Mutating a minibinder against a transglycosylase SLT domain-containing protein

The target was a transglycosylase SLT domain-containing protein from Gammaproteobacteria.

Target sequence: MYSVALAESASGRGNGSISPWPWTLRVPGLPFYAKSEDQAKAKLAEFQQQYGRAIDVGFMQVSIRWNGHRVSSPADLLDPETNVMVGAEVLSEAIQSSPNDLELGVGRYHAWEDEIRARNYGSRVLAIYRNLRDL

Starting minibinder: MSPQEKLSRAFQRLASVPLDDDEGQRRAADEIKRIIRENGDSGQVRAFVRSLETLKRALEAFERRQ

Predicted structure:
């Protein structure tokens, strides 16, 4: 979801980077959109051999490098419930870093050091959330 | 198209609507809601809905502390 406002990245992460799908894997410059959890597990193992911990996983694009310690195994992040629970923990921490400015807090999930980019990202994510919250 | 592909494209459309275009955002969001309703038996769609529900809870908890 929050990868939506990130088209401004210098890498390829911004191009076609909207990845609201539970079995999305992303390594530097290359997204992979699996059709099943089993396909995603096989690809994750392949990517771990090639890229180590530089892998973003799932709906929330949880970084194995920075957040893998929150789970027993990187493959656990392919479970949609686990992925979103972990991503929500990280998001909550980002929001708490800016308790009086929700847009900045949400945006820090992606762009911690660039306040303008963080606000732009946060504004987009919140707009999407508000339009979809009555599901 | 598969339900996954339909959702991905509809989500990209919502994400591309200008932030000040309320009607455009509402129309794009309605498309996503329709795809979810029409494909409610898809495990992929159910996983997507659960992910949204968990994210909603996290954001609602923050709003209560405001």
């Amino acid at each position: 979801m929050y990868s939506v406002a990130l088209a401004e990245s210098a890498s390829g992460r911004g191009n076609g980077s909207i990845s609201p799908w539970p079995w999305t894997l992303r390594v530097p410059g290359l997204p992979f959109y699996a059709k099943s959890e089993d396909q995603a597990k096989a690809k994750l193992a392949e990517f771990q051999q090639q890229y180590g911990r530089a892998i973003d996983v799932g709906f929330m694009q949880v970084s194995i490098r920075w957040n893998g310690h929150r789970v027993s195994s990187p493959a656990d992040l392919l479970d949609p419930e686990t992925n979103v629970m972990v991503g929500a923990e990280v998001l909550s921490e980002a929001i708490q870093s800016s308790p009086n400015d929700l847009e900045l807090g949400v945006g820090r999930y992606h762009a911690w050091e660039d306040e303008i980019r963080a606000r732009n990202y946060g504004s987009r994510v919140l707009a999407i959330y508000r339009n979809l919250r009555d599901l | 198209m598969s339900p996954q592909e339909k959702l991905s494209r509809a989500f990209q459309r919502l994400a591309s609507v200008p932030l000040d275009d309320d009607e455009g955002q509402r129309r794009a969001a309605d498309e996503i809601k329709r795809i979810i309703r029409e494909n409610g038996d898809s495990g992929q769609v159910r996983a997507f809905v659960r992910s949204l529900e968990t994210l909603k809870r996290a954001l609602e908890a923050f709003e209560r502390r405001q």

Every structure and outcome here came from computer prediction, and none was measured in an experiment.

1. The first step paired Q4K, in the binder's helix 1, with P18W, in the following loop. Gln4 rested on target Trp21, and Pro18 grazed target Arg124. The pair was predicted to bind worse than the starting design. Both replacements kept the same partners, so the contacts left the loss unexplained.

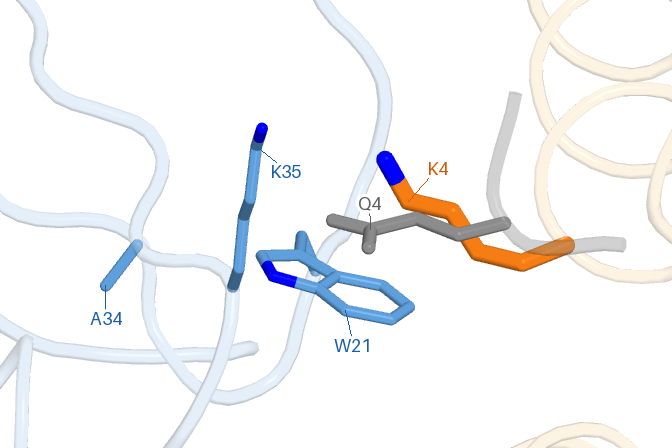
Q4K near target Trp21, Ala34 and Lys35, with the old side chain gray, the new one orange and target residues blue. Throughout, dashed lines are the polar contacts of just the one model drawn; only those that persist from model to model count as bonds in the text.

2. In helix 3, Q44M and S51V changed residues lying against target Trp21 and Phe59, respectively. These mutations were expected to reduce affinity. Met44 met target Phe59, Val51 met target Met1 and Met60, and the binder shifted. Its Val17 lost a backbone hydrogen bond to target Arg124, which may have contributed.

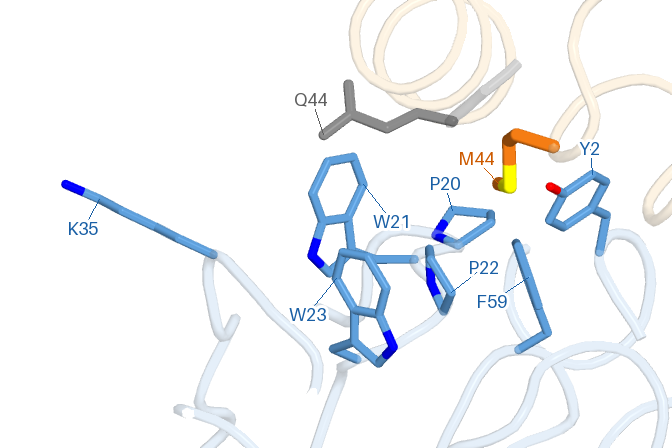
Q44M with target Pro20, Trp21, Pro22 and Phe59.

3. Next came Q12E and L14I in helix 1. Gln12 had no stable partner, while Leu14 touched target Ile128 and Leu132. Predicted binding hardly changed, and neither mutation was kept. Glu12 reached target Ile18 and Ile14 retained only Ile128, so gain and loss perhaps cancelled.

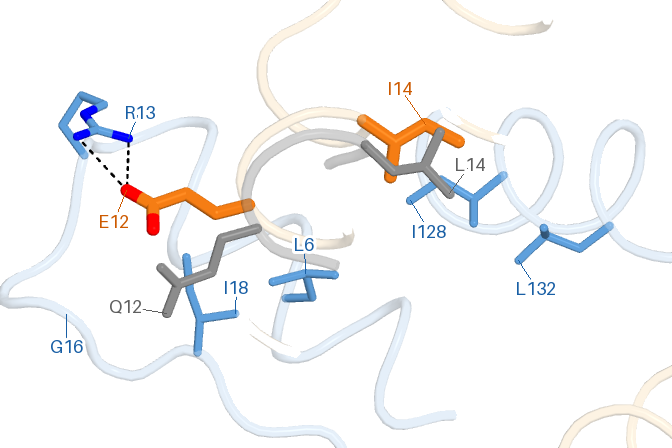
Q12E and L14I with target Ile18, Ile128 and Leu132.

4. Q4E and F11V also altered helix 1, where Gln4 touched target Trp21 and Phe11 lay against target Ile18, Pro20 and Ile128. The variant was predicted to bind about as well, leaving the starting design in place. Glu4 stayed on Trp21, Val11 found target Leu6, and binder Phe48 moved to target Leu132. This repacking may have offset the missing ring.

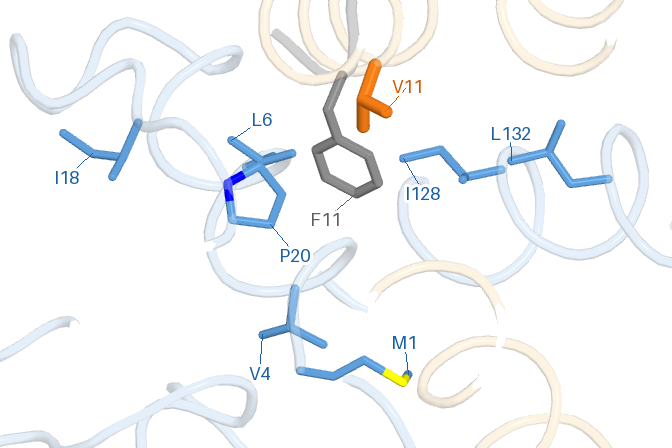
F11V among target Leu6, Ile18, Pro20 and Ile128.

5. Q44Y and T54I replaced helix 3 residues touching target Trp21 and Val84, respectively. Expected affinity stayed level, and both were set aside. Tyr44 hydrogen-bonded to the target's Pro20 backbone and spread over Pro20, Trp21, Pro22 and Phe59, while Ile54 added target Ala88. Extra contacts alone were evidently not enough.

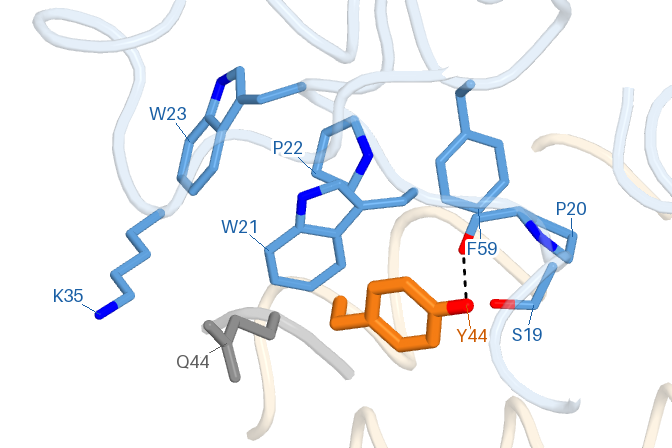
Q44Y beside target Pro20, Trp21, Pro22 and Phe59.

6. T54V and A58I sat a turn apart on helix 3. Thr54 touched target Val84, and Ala58 made no lasting contact. This design was predicted to bind better and became the current lead. Val54 kept Val84, Ile58 reached target Ala88, and binder Glu63 gained a hydrogen bond to target Tyr129 and a salt bridge to target Arg130. Nonpolar side chains probably suited the Val84 and Ala88 patch, though neither mutation was tested alone.

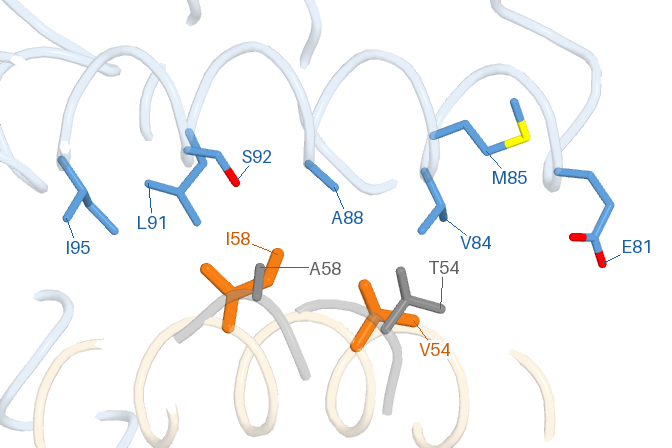
T54V and A58I facing target Val84 and Ala88.

7. F62Y added a hydroxyl to a ring late in helix 3 that leaned on target Ile95 and Gln96. It was expected to leave affinity much the same and was not adopted. Tyr62 held both partners and added target Pro99 and Leu102, suggesting room for the hydroxyl but little benefit.

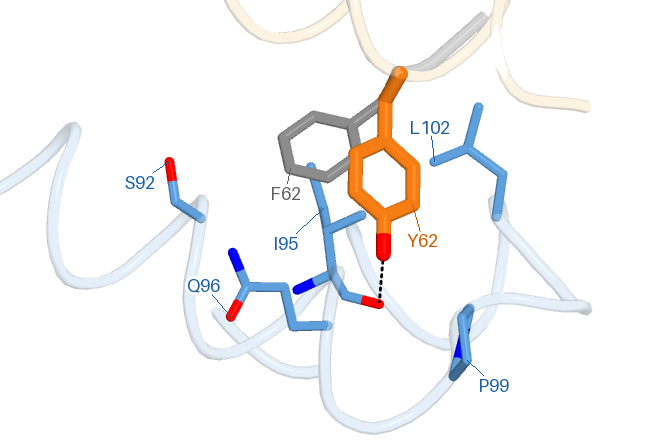
F62Y with target Ile95, Gln96, Pro99 and Leu102.

8. In helix 2, Q25T shortened a residue that hydrogen-bonded to target Asn131. The mutant was predicted to bind far worse than the current lead. Thr25 only brushed target Ala127 and Asn131, probably because threonine, though polar, lacked the reach to make that bond.

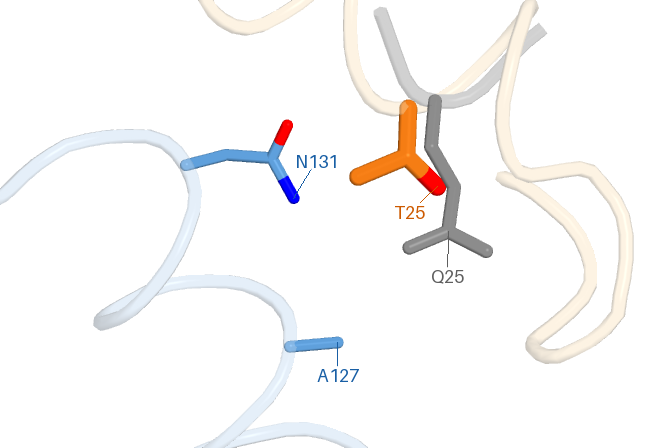
Q25T opposite target Ala127 and Asn131.

9. This step combined A15Q in helix 1 with S51M in helix 3. Ala15 made a backbone hydrogen bond to target Arg124, and Ser51 touched target Phe59. Together they were expected to enhance affinity, and both joined the current lead. Gln15 kept the backbone bond and added a hydrogen bond to target Ser17, while Met51 spanned target Phe59 and Val84. The polar link, the broader hydrophobic packing or both could have helped.

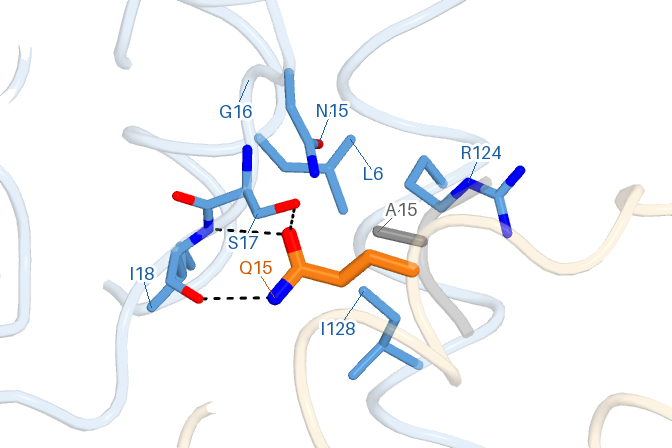
A15Q near target Ser17, Arg124 and Ile128.

10. F11I removed the helix 1 ring that contacted target Ile18, Pro20 and Ile128. The result was predicted to bind worse. Ile11 merely skimmed Pro20, and binder Leu14 lost target Leu132. The smaller side chain apparently found no substitute packing, as valine had in step 4.

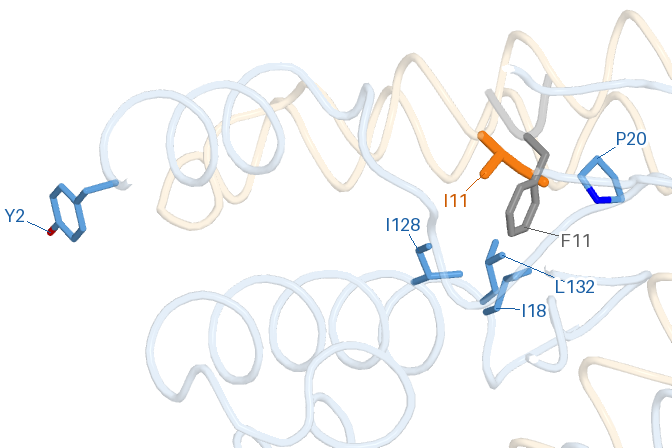
F11I amid target Ile18, Pro20, Ile128 and Leu132.

11. Helix 3 then received F48D and L59V. Phe48 had covered target Pro20 and Phe59, and Leu59 adjoined target Tyr129. A reduction in affinity was expected. Asp48 kept only Phe59, while Val59 still met Tyr129. Placing a charge against a nonpolar patch was a plausible cost, but it could not be separated from shortening the leucine.

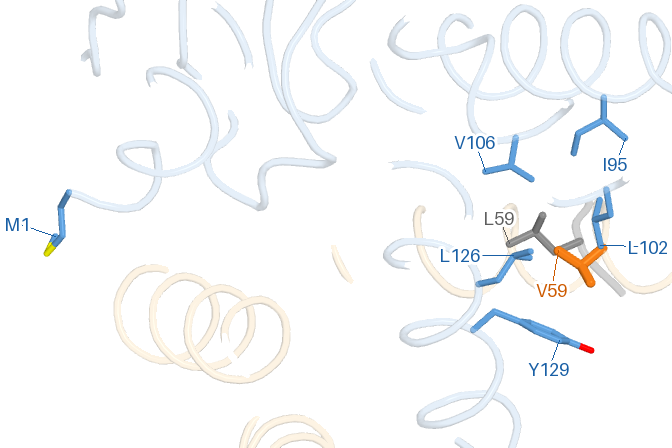
L59V near target Leu102, Leu126 and Tyr129.

12. K56R exchanged a helix 3 lysine that lay against target Tyr129 and Arg133 and hydrogen-bonded to the backbone of target Arg133 and Leu135. Predicted to bind better, this design became the current lead. Arg56 kept the packing without those bonds. Its flat guanidinium group may have fitted the tyrosine better, although the contacts showed no clear gain.

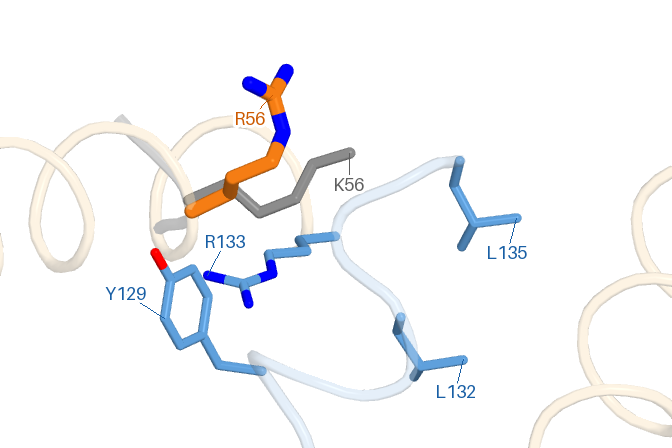
K56R with target Tyr129, Arg133 and Leu135.

13. F11N put a small amide in helix 1, where Phe11 now touched target Pro20 and Ile128. It was expected to reduce affinity sharply. Asn11 retained only Pro20, and its polarity probably suited this hydrophobic site even less than the branched side chains tried earlier.

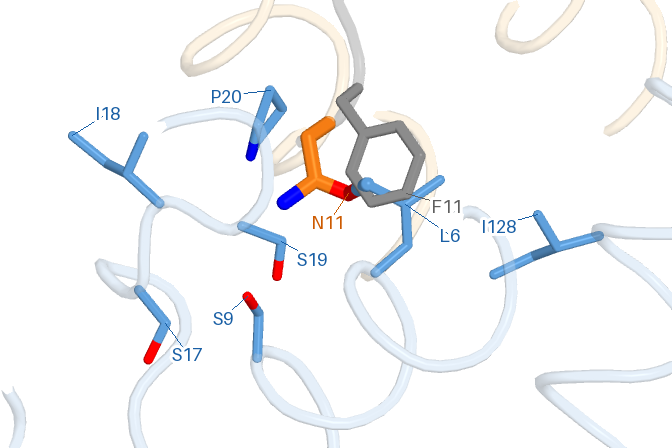
F11N beside target Ile18, Pro20 and Ile128.

14. A47R and V54M enlarged helix 3 residues resting on target Phe59 and Val84, respectively. Much worse binding was predicted. Arg47 left Phe59 for target Pro80, Met54 stayed on Val84, and binder Met51 lost target Ile18. Added bulk or charge may have disturbed this nonpolar stretch, with either mutation possibly responsible.

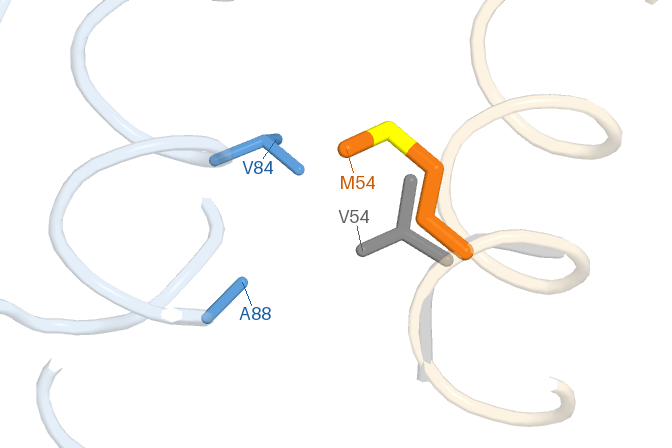
V54M facing target Val84 and Ala88.

15. F62L took away the helix 3 ring lying on target Ile95 and Gln96. This mutant was predicted to bind far worse. Leu62 touched only Ile95, and binder Glu63 lost its salt bridge to target Arg130, although binder Arg50 gained one to target Glu81. Since tyrosine was tolerated, the site seemed to favor a broad aromatic surface.

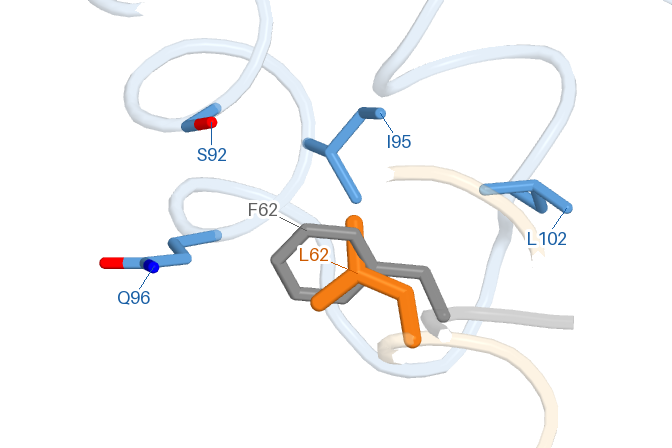
F62L with target Ile95, Gln96 and Leu102.

16. R56H replaced the helix 3 arginine nestled against target Tyr129 and Arg133. The mutation was expected to reduce affinity. His56 kept both partners and even added target Leu132, so the length or positive charge shared by lysine and arginine may have mattered more than the extra contact.

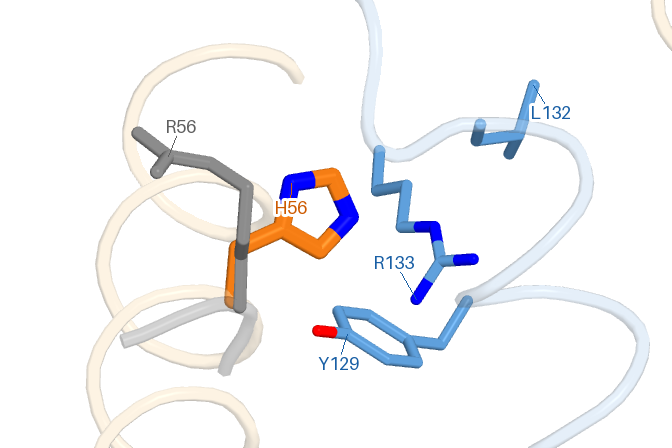
R56H beside target Tyr129, Leu132 and Arg133.

17. Q15V in helix 1 came with R56D in helix 3. Gln15 touched target Ile128 and made a backbone hydrogen bond to target Arg124, while Arg56 met target Tyr129 and Arg133. The pair was predicted to bind much worse. Val15 kept only the backbone bond, and Asp56 hydrogen-bonded to Tyr129 but lost Arg133. Binder Glu63 also lost its bonds to target Tyr129 and Arg130. Charge reversal may have upset this polar network, though Q15V could have contributed.

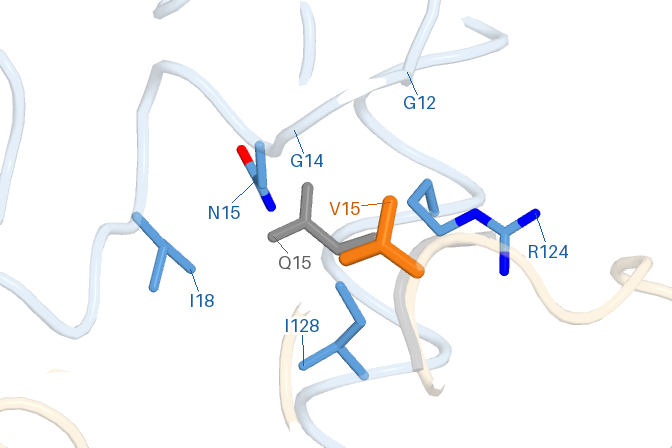
Q15V near target Ile18, Arg124 and Ile128.

18. A29R changed a helix 2 alanine touching target Asn131, and F48Y changed the helix 3 ring on target Pro20 and Phe59. These mutations were expected to reduce affinity greatly. The complex could not be modelled reliably, so no new contacts were available to explain why.

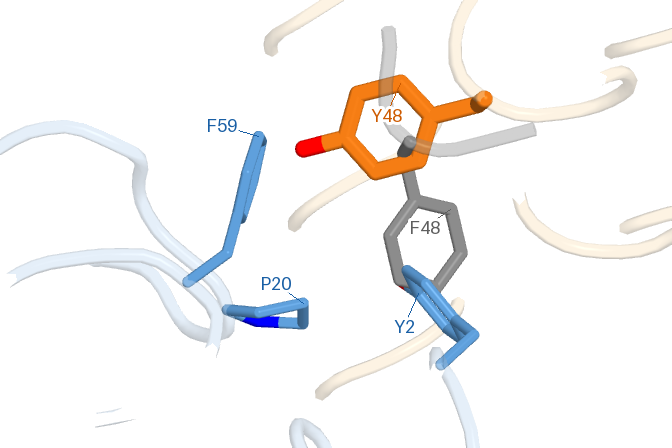
F48Y with target Tyr2, Pro20 and Phe59.

The best design emerged from step 12, carried A15Q, S51M, T54V, K56R and A58I, and was predicted to bind far better than the start, with a confidently modelled interface.

Final minibinder: MSPQEKLSRAFQRLQSVPLDDDEGQRRAADEIKRIIRENGDSGQVRAFVRMLEVLRRILEAFERRQ

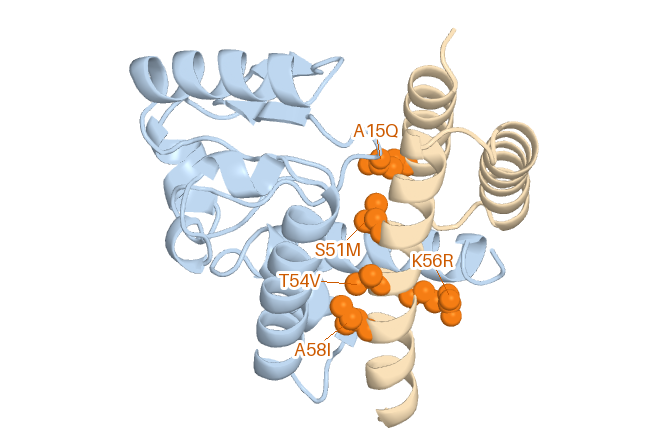
The final complex, with the target pale blue, the binder pale orange and side chains that differ from the start as orange spheres.

Overall, the predictions favored a hydrophobic binder face supported by specific polar contacts. In helix 1, that meant Phe11 on target Pro20 and Ile128, with the backbone at binder positions 15 and 17 bonded to target Arg124. In helix 2, it meant Gln25, long enough to hydrogen-bond to target Asn131. Along helix 3, nonpolar Ala47, Phe48, Met51, Val54 and Ile58 covered target Phe59, Val84 and Ala88, although these positions, like Gln15, were only tested in pairs. The predictions also favored arginine at binder position 56, against target Tyr129 and Arg133, and an aromatic ring at 62, against target Ile95 and Gln96, with binder Glu63 bridging to target Arg130.

The binder changes they disfavored were isoleucine or asparagine at 11, threonine at 25, histidine at 56 and leucine at 62. Paired mutations also cautioned, less conclusively, against aspartate at 48 or 56 and against arginine in place of the small alanines at 29 and 47.